Mutational analysis of a minibinder against an Actinomadura DUF3024 protein

The target was a DUF3024 domain-containing protein from an unclassified Actinomadura, and the sequence used may represent a single domain. The site comprised strands bearing aromatic, aliphatic and arginine side chains, together with adjoining loops rich in small residues.

Target sequence: MTCGVWTRRTVVGATAVRLRVRTRLGRAVAMRNLRLLEVALIRKGWRCLWFHTPQPRLWVYAGSGAREVGTLVTVRAVRGGWCYYRSSAGLRRPVASCGDVGVAAELLDAHLKARLFPGTFPG

Starting binder sequence (72 residues): SRRLRKFDELDRQRYERYKAISKTYSRLVREAEAASPGASAAAKRRAEERIAEELKRQFPGIPEDFVKDIFA

Here is the predicted structure of the unmutated complex.
Amino acid sequence: MTCGVWTRRTVVGATAVRLRVRTRLGRAVAMRNLRLLEVALIRKGWRCLWFHTPQPRLWVYAGSGAREVGTLVTVRAVRGGWCYYRSSAGLRRPVASCGDVGVAAELLDAHLKARLFPGTFPG
Amino acid sequence: SRRLRKFDELDRQRYERYKAISKTYSRLVREAEAASPGASAAAKRRAEERIAEELKRQFPGIPEDFVKDIFA
């Protein structure tokens, strides 16, 4: 039934629009969660720089070393809460729930270390 | 020592460059919004393209992927 297919697509599209609107209206949530992540990443030895326009974003990067690596981290609304996303080649990739700041920091640390030291065993 | 001074200088250079990029990006976005309040989605994309080109001009060597990521 083609009506069911269109109806399902319309519901999915409306959900995506609602989540985008929630993200745009959630500046305070994004700022709070990015501040928590910043603390965790600084403790792991990364440098962080804020971009505030149009939305809060955290540039996480290596302050030293031969390779210049970094990733842009955002917070976006998802079903059931909020999620950290990293950018790569113009795409957004999910990292972890904002409820799991320590997990997000560990995954970002692993991601950046793999780029900083290519060919190193992940263990 | 000489090696420690080189690492401190690289750290400082990276920080200052990204700070300058952040400041310039924010200024250009604010100016574009002020010049065309309520701009269409197409007009906003064109403004982003102009901002991207200006960032590349002011900051030679800025990675193209970084420019793409800031507008993602």

All structures and binding outcomes described here were predicted by computation, and none was measured.

In the starting model, helix 1 of the binder ran from the target loop A62–E68, across target L49 and F51, to target T53. Helix 3 met target F51, R57, W59 and the S87–G90 segment. A script chose the mutations, and each mutant was built from and compared with the working design, meaning the best design up to that point. All mutations were in the binder.

Mutant 1. S22D with I62M left predicted binding essentially unchanged, and neither was kept. Binder S22, in helix 1, had hydrogen-bonded to the backbone of target W50 and rested against target F51; aspartate retained only the F51 contact. Binder loop position 62 made no consistent contact with either side chain. Elsewhere, binder Y25 lost its contacts with target F51 and R57, while binder S26 gained a hydrogen bond to target T53 and binder K68 reached target A89. These gains may have offset the losses.

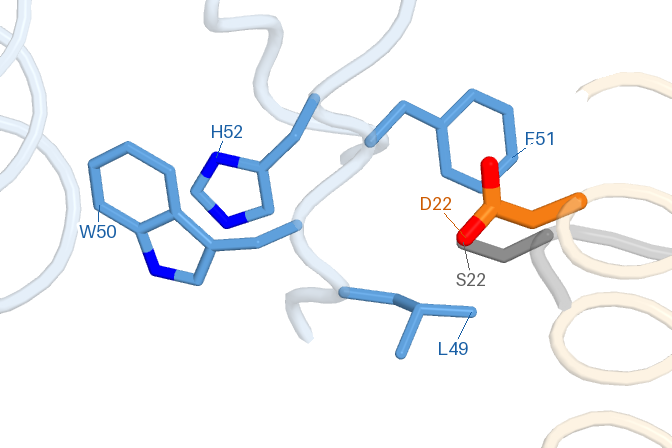
Binder mutation S22D beside target L49, W50, F51 and H52, with the old side chain in gray, the new one in orange and target residues in blue. Dashes in these pictures mark polar contacts in a single prediction; the text follows the consensus of the predictions, so the two can differ.

Mutant 2. The combination of D11E, R14M and Y25F, all in helix 1, was disfavored by the calculation. Binder R14 had hydrogen-bonded to the backbone of target A62, S64 and G65, whereas methionine, which has no side-chain donor, simply lay against target Y61 and E68. Binder E11 preserved the salt bridge to target R47 but lost the main-chain hydrogen bond to target G63. Binder F25 lacked the tyrosine's hydrogen bonds to target T53 and R57 and only grazed that surface. A looser hold on the target loop was a plausible cause, although no mutation was isolated.

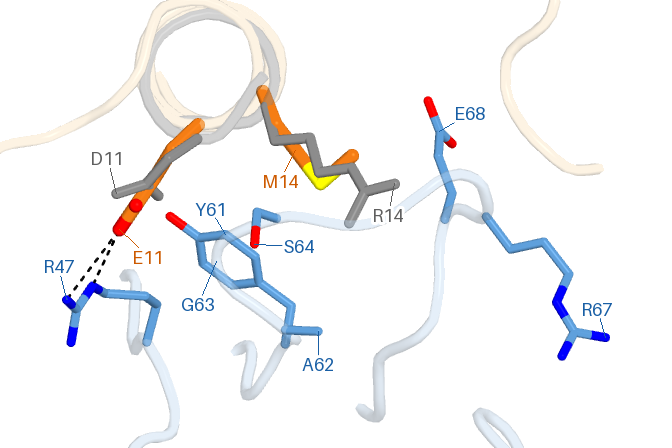
Binder mutations R14M and D11E with target R47, Y61, A62, G63, S64 and E68.

Mutant 3. D11T, K19Y and S22M together reduced predicted binding. The neutral threonine still touched target R47, but the salt bridge and the contacts with target G63 were gone. Nearby, binder L10 left target S64, and binder R14 lost its bonds to the backbone of target A62 and S64 while gaining a salt bridge to target E68. Binder M22 touched target F51 without bonding to W50, and position 19 remained at the fringe of target L49. The pattern suggested that binder D11 helped to seat its neighbors against the loop.

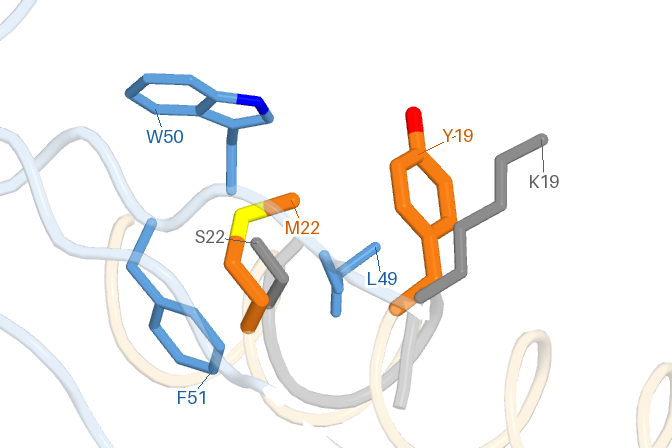
Binder mutations S22M and K19Y near target L49, W50 and F51.

Mutant 4. R14H with S26T was predicted to diminish binding greatly. Histidine contacted target Y61 and hydrogen-bonded to target E68 and the G63 backbone, but it did not reproduce the arginine's bonds to A62, S64 and G65. Binder D11 also lost hold of target G63. Position 26, further along helix 1, only brushed target T53 before and after. The likelier cause was therefore the histidine, which lacks the reach and the spread of donors that suit arginine to a run of backbone carbonyls.

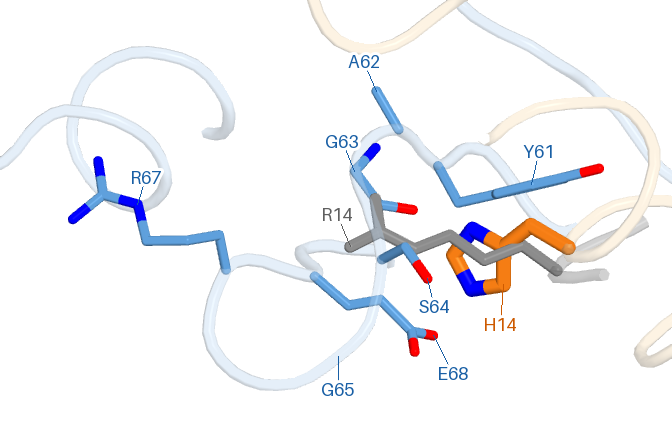
Binder mutation R14H with target Y61–G65, R67 and E68.

Mutant 5. The predicted effect of L10Y with Y25R was strongly negative. Binder L10 had rested on target S64, and binder Y25 had lain against target F51 and T53 while hydrogen-bonding to the T53 backbone and to R57. The mutant could not be placed reliably on the target, so its contacts were unknown. A bulkier ring might have crowded the loop, or the new arginine might have been repelled by target R57.

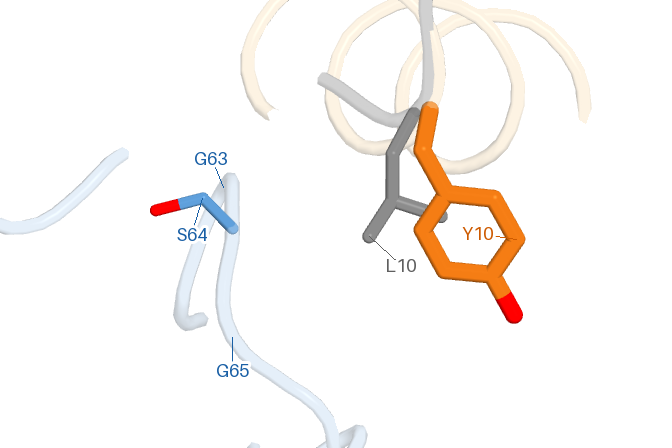
Binder mutation L10Y, overlaid on the earlier design's pose, with target G63, S64 and G65.

Mutant 6. R17F with Y25F improved predicted binding, and this mutant became the working design. Binder R17, in helix 1, had formed a salt bridge with target E68, whereas F17 had no persistent partner. Binder F25 kept its ring against target F51 but gave up the contacts with target T53 and R57. These losses did not explain the gain, although they indicated that the salt bridge and the tyrosine hydroxyl were dispensable here. They also made Y25F a less likely culprit in mutant 2.

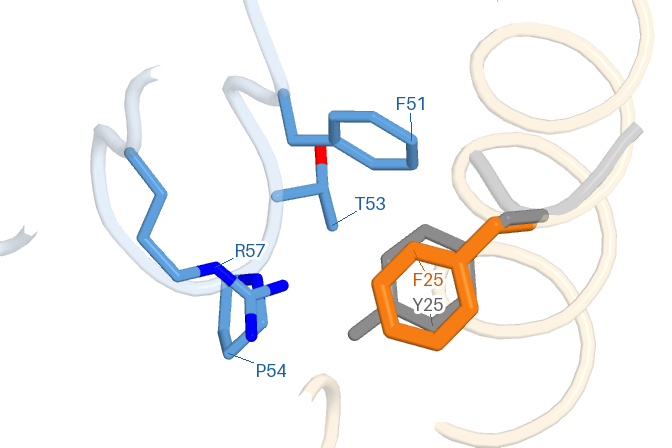
Binder mutation Y25F with target F51, T53, P54 and R57.

Mutant 7. The pair E33A and I70K underperformed the new working design in silico by a wide margin. Binder I70, in helix 3, had nestled against target F51 and L72, with its backbone hydrogen-bonded to target R57. Binder E33, in helix 1, had only skimmed target P54. No dependable model of the complex emerged. Placing a charged lysine on a hydrophobic patch, close to a target arginine, seemed the more probable cause.

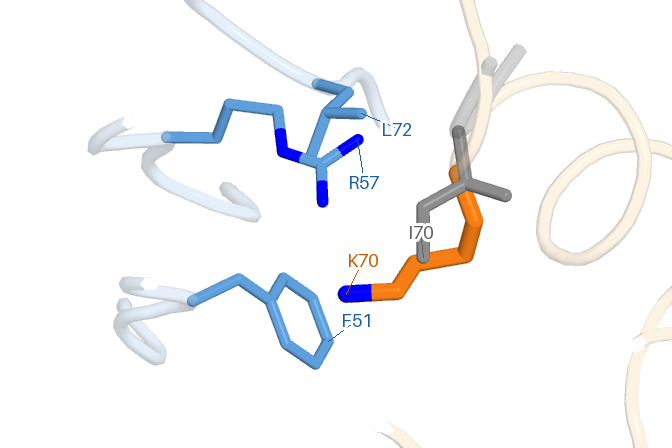
Binder mutation I70K with target F51, R57 and L72.

Mutant 8. V29Q, D69E and I70N were strongly disfavored by the calculation. In the working design, binder V29 in helix 1 touched target T53, and binder D69 in helix 3 lay against target S87 and S88 while bonding to the backbone of A89 and G90. The mutant's binding mode was uncertain. The longer glutamate may have fitted that segment poorly, and the two amides may have been poor substitutes for nonpolar side chains, particularly against target F51 and L72.

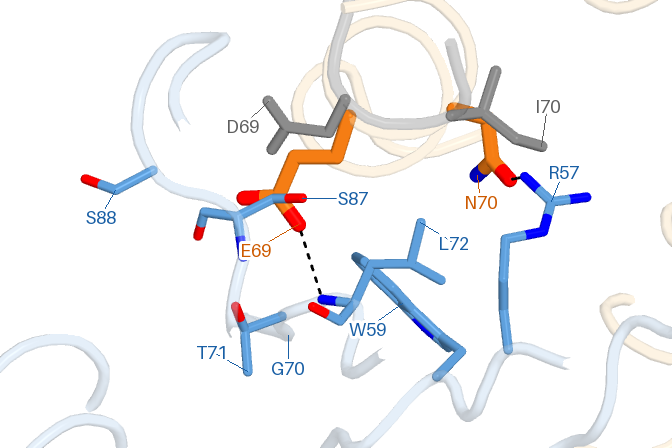
Binder mutations D69E and I70N with target R57, W59, L72, S87 and S88.

Mutant 9. With S22N and S26T, predicted binding was about the same, and the working design was retained. Asparagine, also small and polar, reproduced the serine's hydrogen bond to the target W50 backbone and its contact with F51. Binder T26, with its extra methyl group, settled against target T53, as did binder F25. Other packing shifted in both directions: binder R14 gained target G63, for example, while binder I21 lost target F51. This stretch of helix 1 appeared to tolerate conservative changes.

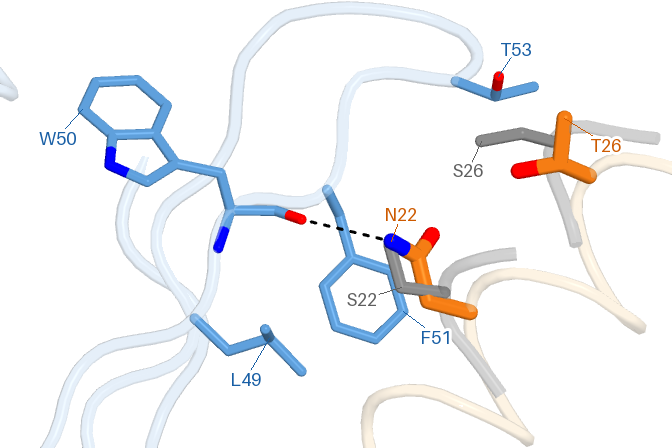
Binder mutations S22N and S26T with target L49, W50, F51 and T53.

Mutant 10. R14K, S22G and I70E sharply reduced predicted binding. The original residues had engaged the target's A62–G65 backbone, W50 and F51, and the F51/L72 patch, respectively, and no trustworthy arrangement was found for their replacements. Lysine preserved the charge of arginine but not its hydrogen-bonding geometry, glycine tends to destabilize helices, and glutamate brought a charge to a nonpolar contact. Any of these could have contributed.

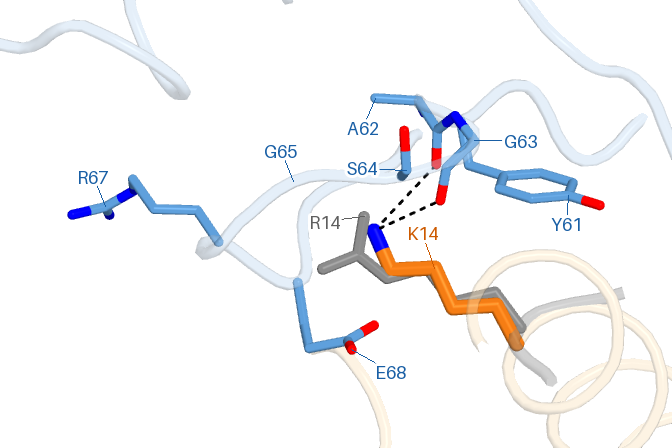
Binder mutation R14K with target Y61–G65, R67 and E68.

Mutant 11. D11T with R14N had a negative predicted effect. As in mutant 3, binder T11 touched target R47 without a salt bridge and no longer engaged target G63. Binder N14 hydrogen-bonded to target E68 in place of the backbone of A62, S64 and G65. Polarity alone thus seemed insufficient at position 14, with asparagine probably too short to span the loop.

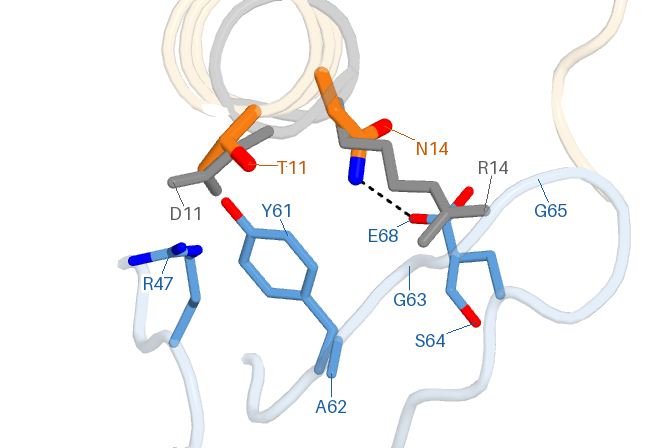
Binder mutations R14N and D11T with target R47, Y61–G65 and E68.

Mutant 12. R14N, Y15Q and F25I were predicted to diminish binding severely. Binder N14 turned to target R67, which binder F17 and Y18 also contacted, while the former arginine's backbone bonds and the bond from binder D11 to target G63 disappeared. Binder Q15 lost the tyrosine's packing against target L49 and made only glancing contact with target R47 and Y61. Binder I25 still met target F51. The loss of an aromatic contact may have compounded the rearrangement at the loop.

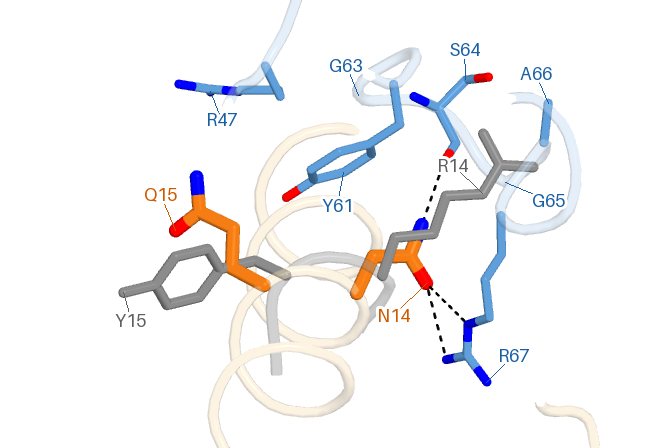
Binder mutations R14N and Y15Q with target R47, Y61 and G63–R67.

Mutant 13. The calculation heavily disfavored R14D, F66M and D69M, and left the binder's position unresolved. Aspartate at position 14 could not donate the arginine's hydrogen bonds and may have been repelled by target E68. In helix 3, F66M removed a ring that had lain against target F51 and W59, and D69M removed a carboxylate suited to the backbone amides of target A89 and G90. The individual effects could not be separated.

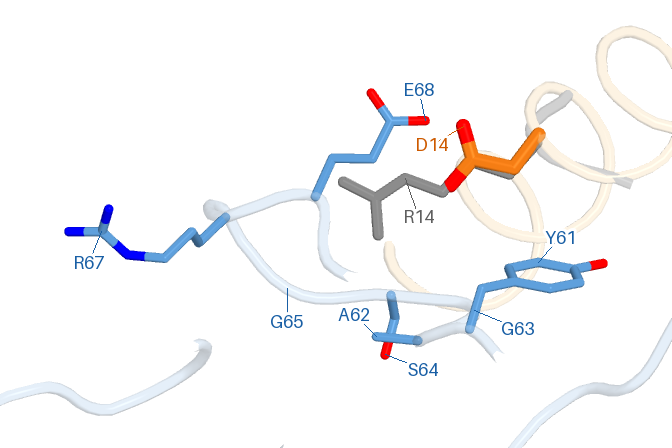
Binder mutation R14D, overlaid on the earlier design's pose, with target Y61–G65, R67 and E68.

Mutant 14. L10T, V29S and I70D greatly underperformed in silico. Each exchanged an aliphatic side chain for a polar one, at positions that had touched target S64, T53 and the F51/L72 patch, respectively. The modelled complex was too uncertain to assign new contacts. Lysine, asparagine, glutamate and aspartate at binder position 70 had now all accompanied large losses, suggesting a need for hydrophobicity there, although none was tested alone.

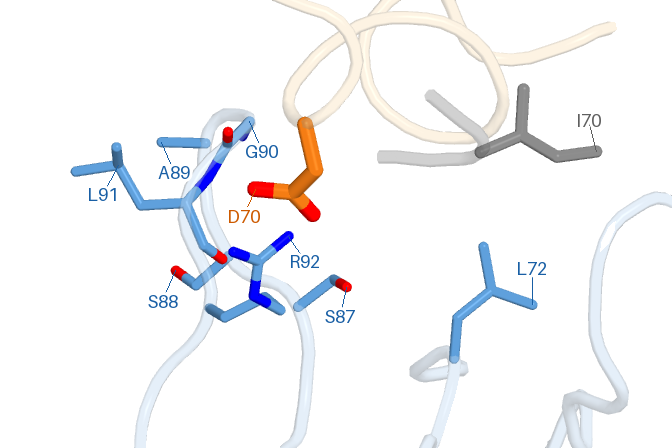
Binder mutation I70D, overlaid on the earlier design's pose, with target L72 and S87–R92.

Mutant 15. F7M, P63K and I70L were predicted to boost binding, and all three entered the working design. Binder L70 kept the isoleucine's contacts with target F51 and L72 and its backbone bond to target R57. Binder M7 in helix 1 and K63 in a loop, at positions previously without stable contacts, lightly touched target S64 and E68, respectively. Leucine may have fitted the patch better, or lysine may have been attracted to the glutamate, but the small contact changes did not establish a cause.

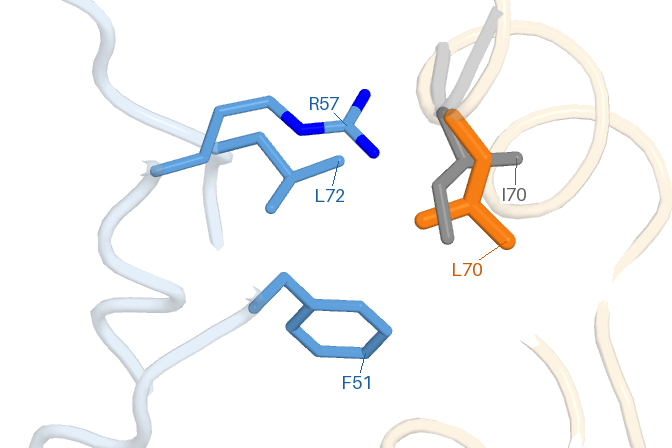
Binder mutation I70L with target F51, R57 and L72.

Mutant 16. With R14L and F66T, predicted binding was much reduced. Binder L14 lay against target Y61, G63 and S64 without the arginine's hydrogen bonds. The small threonine at position 66 lost target F51 and scarcely reached W59, and binder L70 slipped from target L72. New hydrogen bonds from binder D11 to target S64 and from binder Y18 to target E68 apparently could not compensate for the losses on both helices.

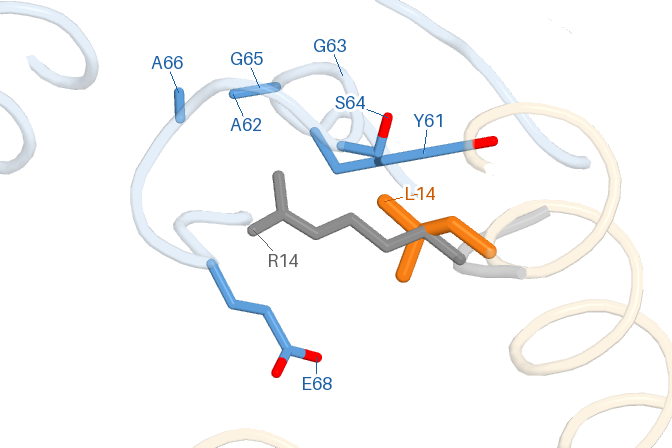
Binder mutation R14L with target Y61–A66 and E68.

The best design overall was mutant 15, which carried F7M, R17F, Y25F, P63K and I70L. It far outperformed the starting design in silico, and its interface was predicted with confidence.

Final binder sequence: SRRLRKMDELDRQRYEFYKAISKTFSRLVREAEAASPGASAAAKRRAEERIAEELKRQFPGIKEDFVKDLFA

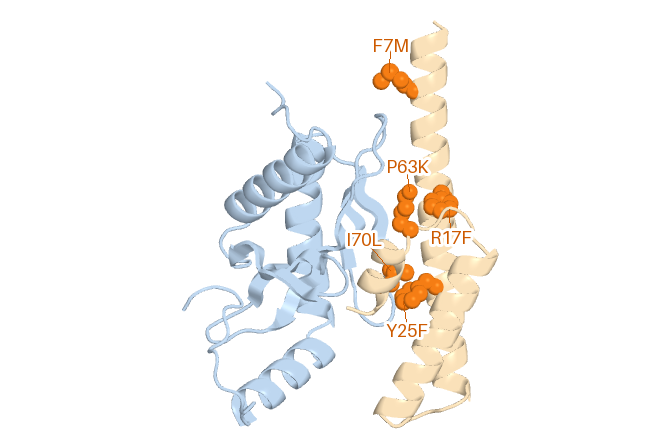
The final complex, with the target in pale blue, the binder in pale orange and side chains that differ from the start as orange spheres.

Taken together, the predictions favored a polar grip on the target loop combined with hydrophobic cover of the strands, although every positional preference was inferred from combined mutations. On binder helix 1, they favored arginine at position 14, bonding to the backbone of target A62, S64 and G65, and aspartate at position 11, paired with target R47. Every mutant that replaced either was disfavored. Over the strands, the best design used binder Y15 against target L49, binder Y18 (never varied) against target W59 and Y61, and binder F66 against target F51 and W59. On helix 3, the predictions also favored aspartate at position 69 for the target A89–G90 backbone, and leucine or isoleucine at position 70 for target F51 and L72.

Binder positions 22 and 26 tolerated small polar alternatives, and positions 17 and 25 accepted phenylalanine. The changes that the calculations argued against were replacing binder R14, even with another polar or basic residue, altering D11 or D69, removing the rings at positions 15 and 66, and placing a polar or charged side chain at position 70.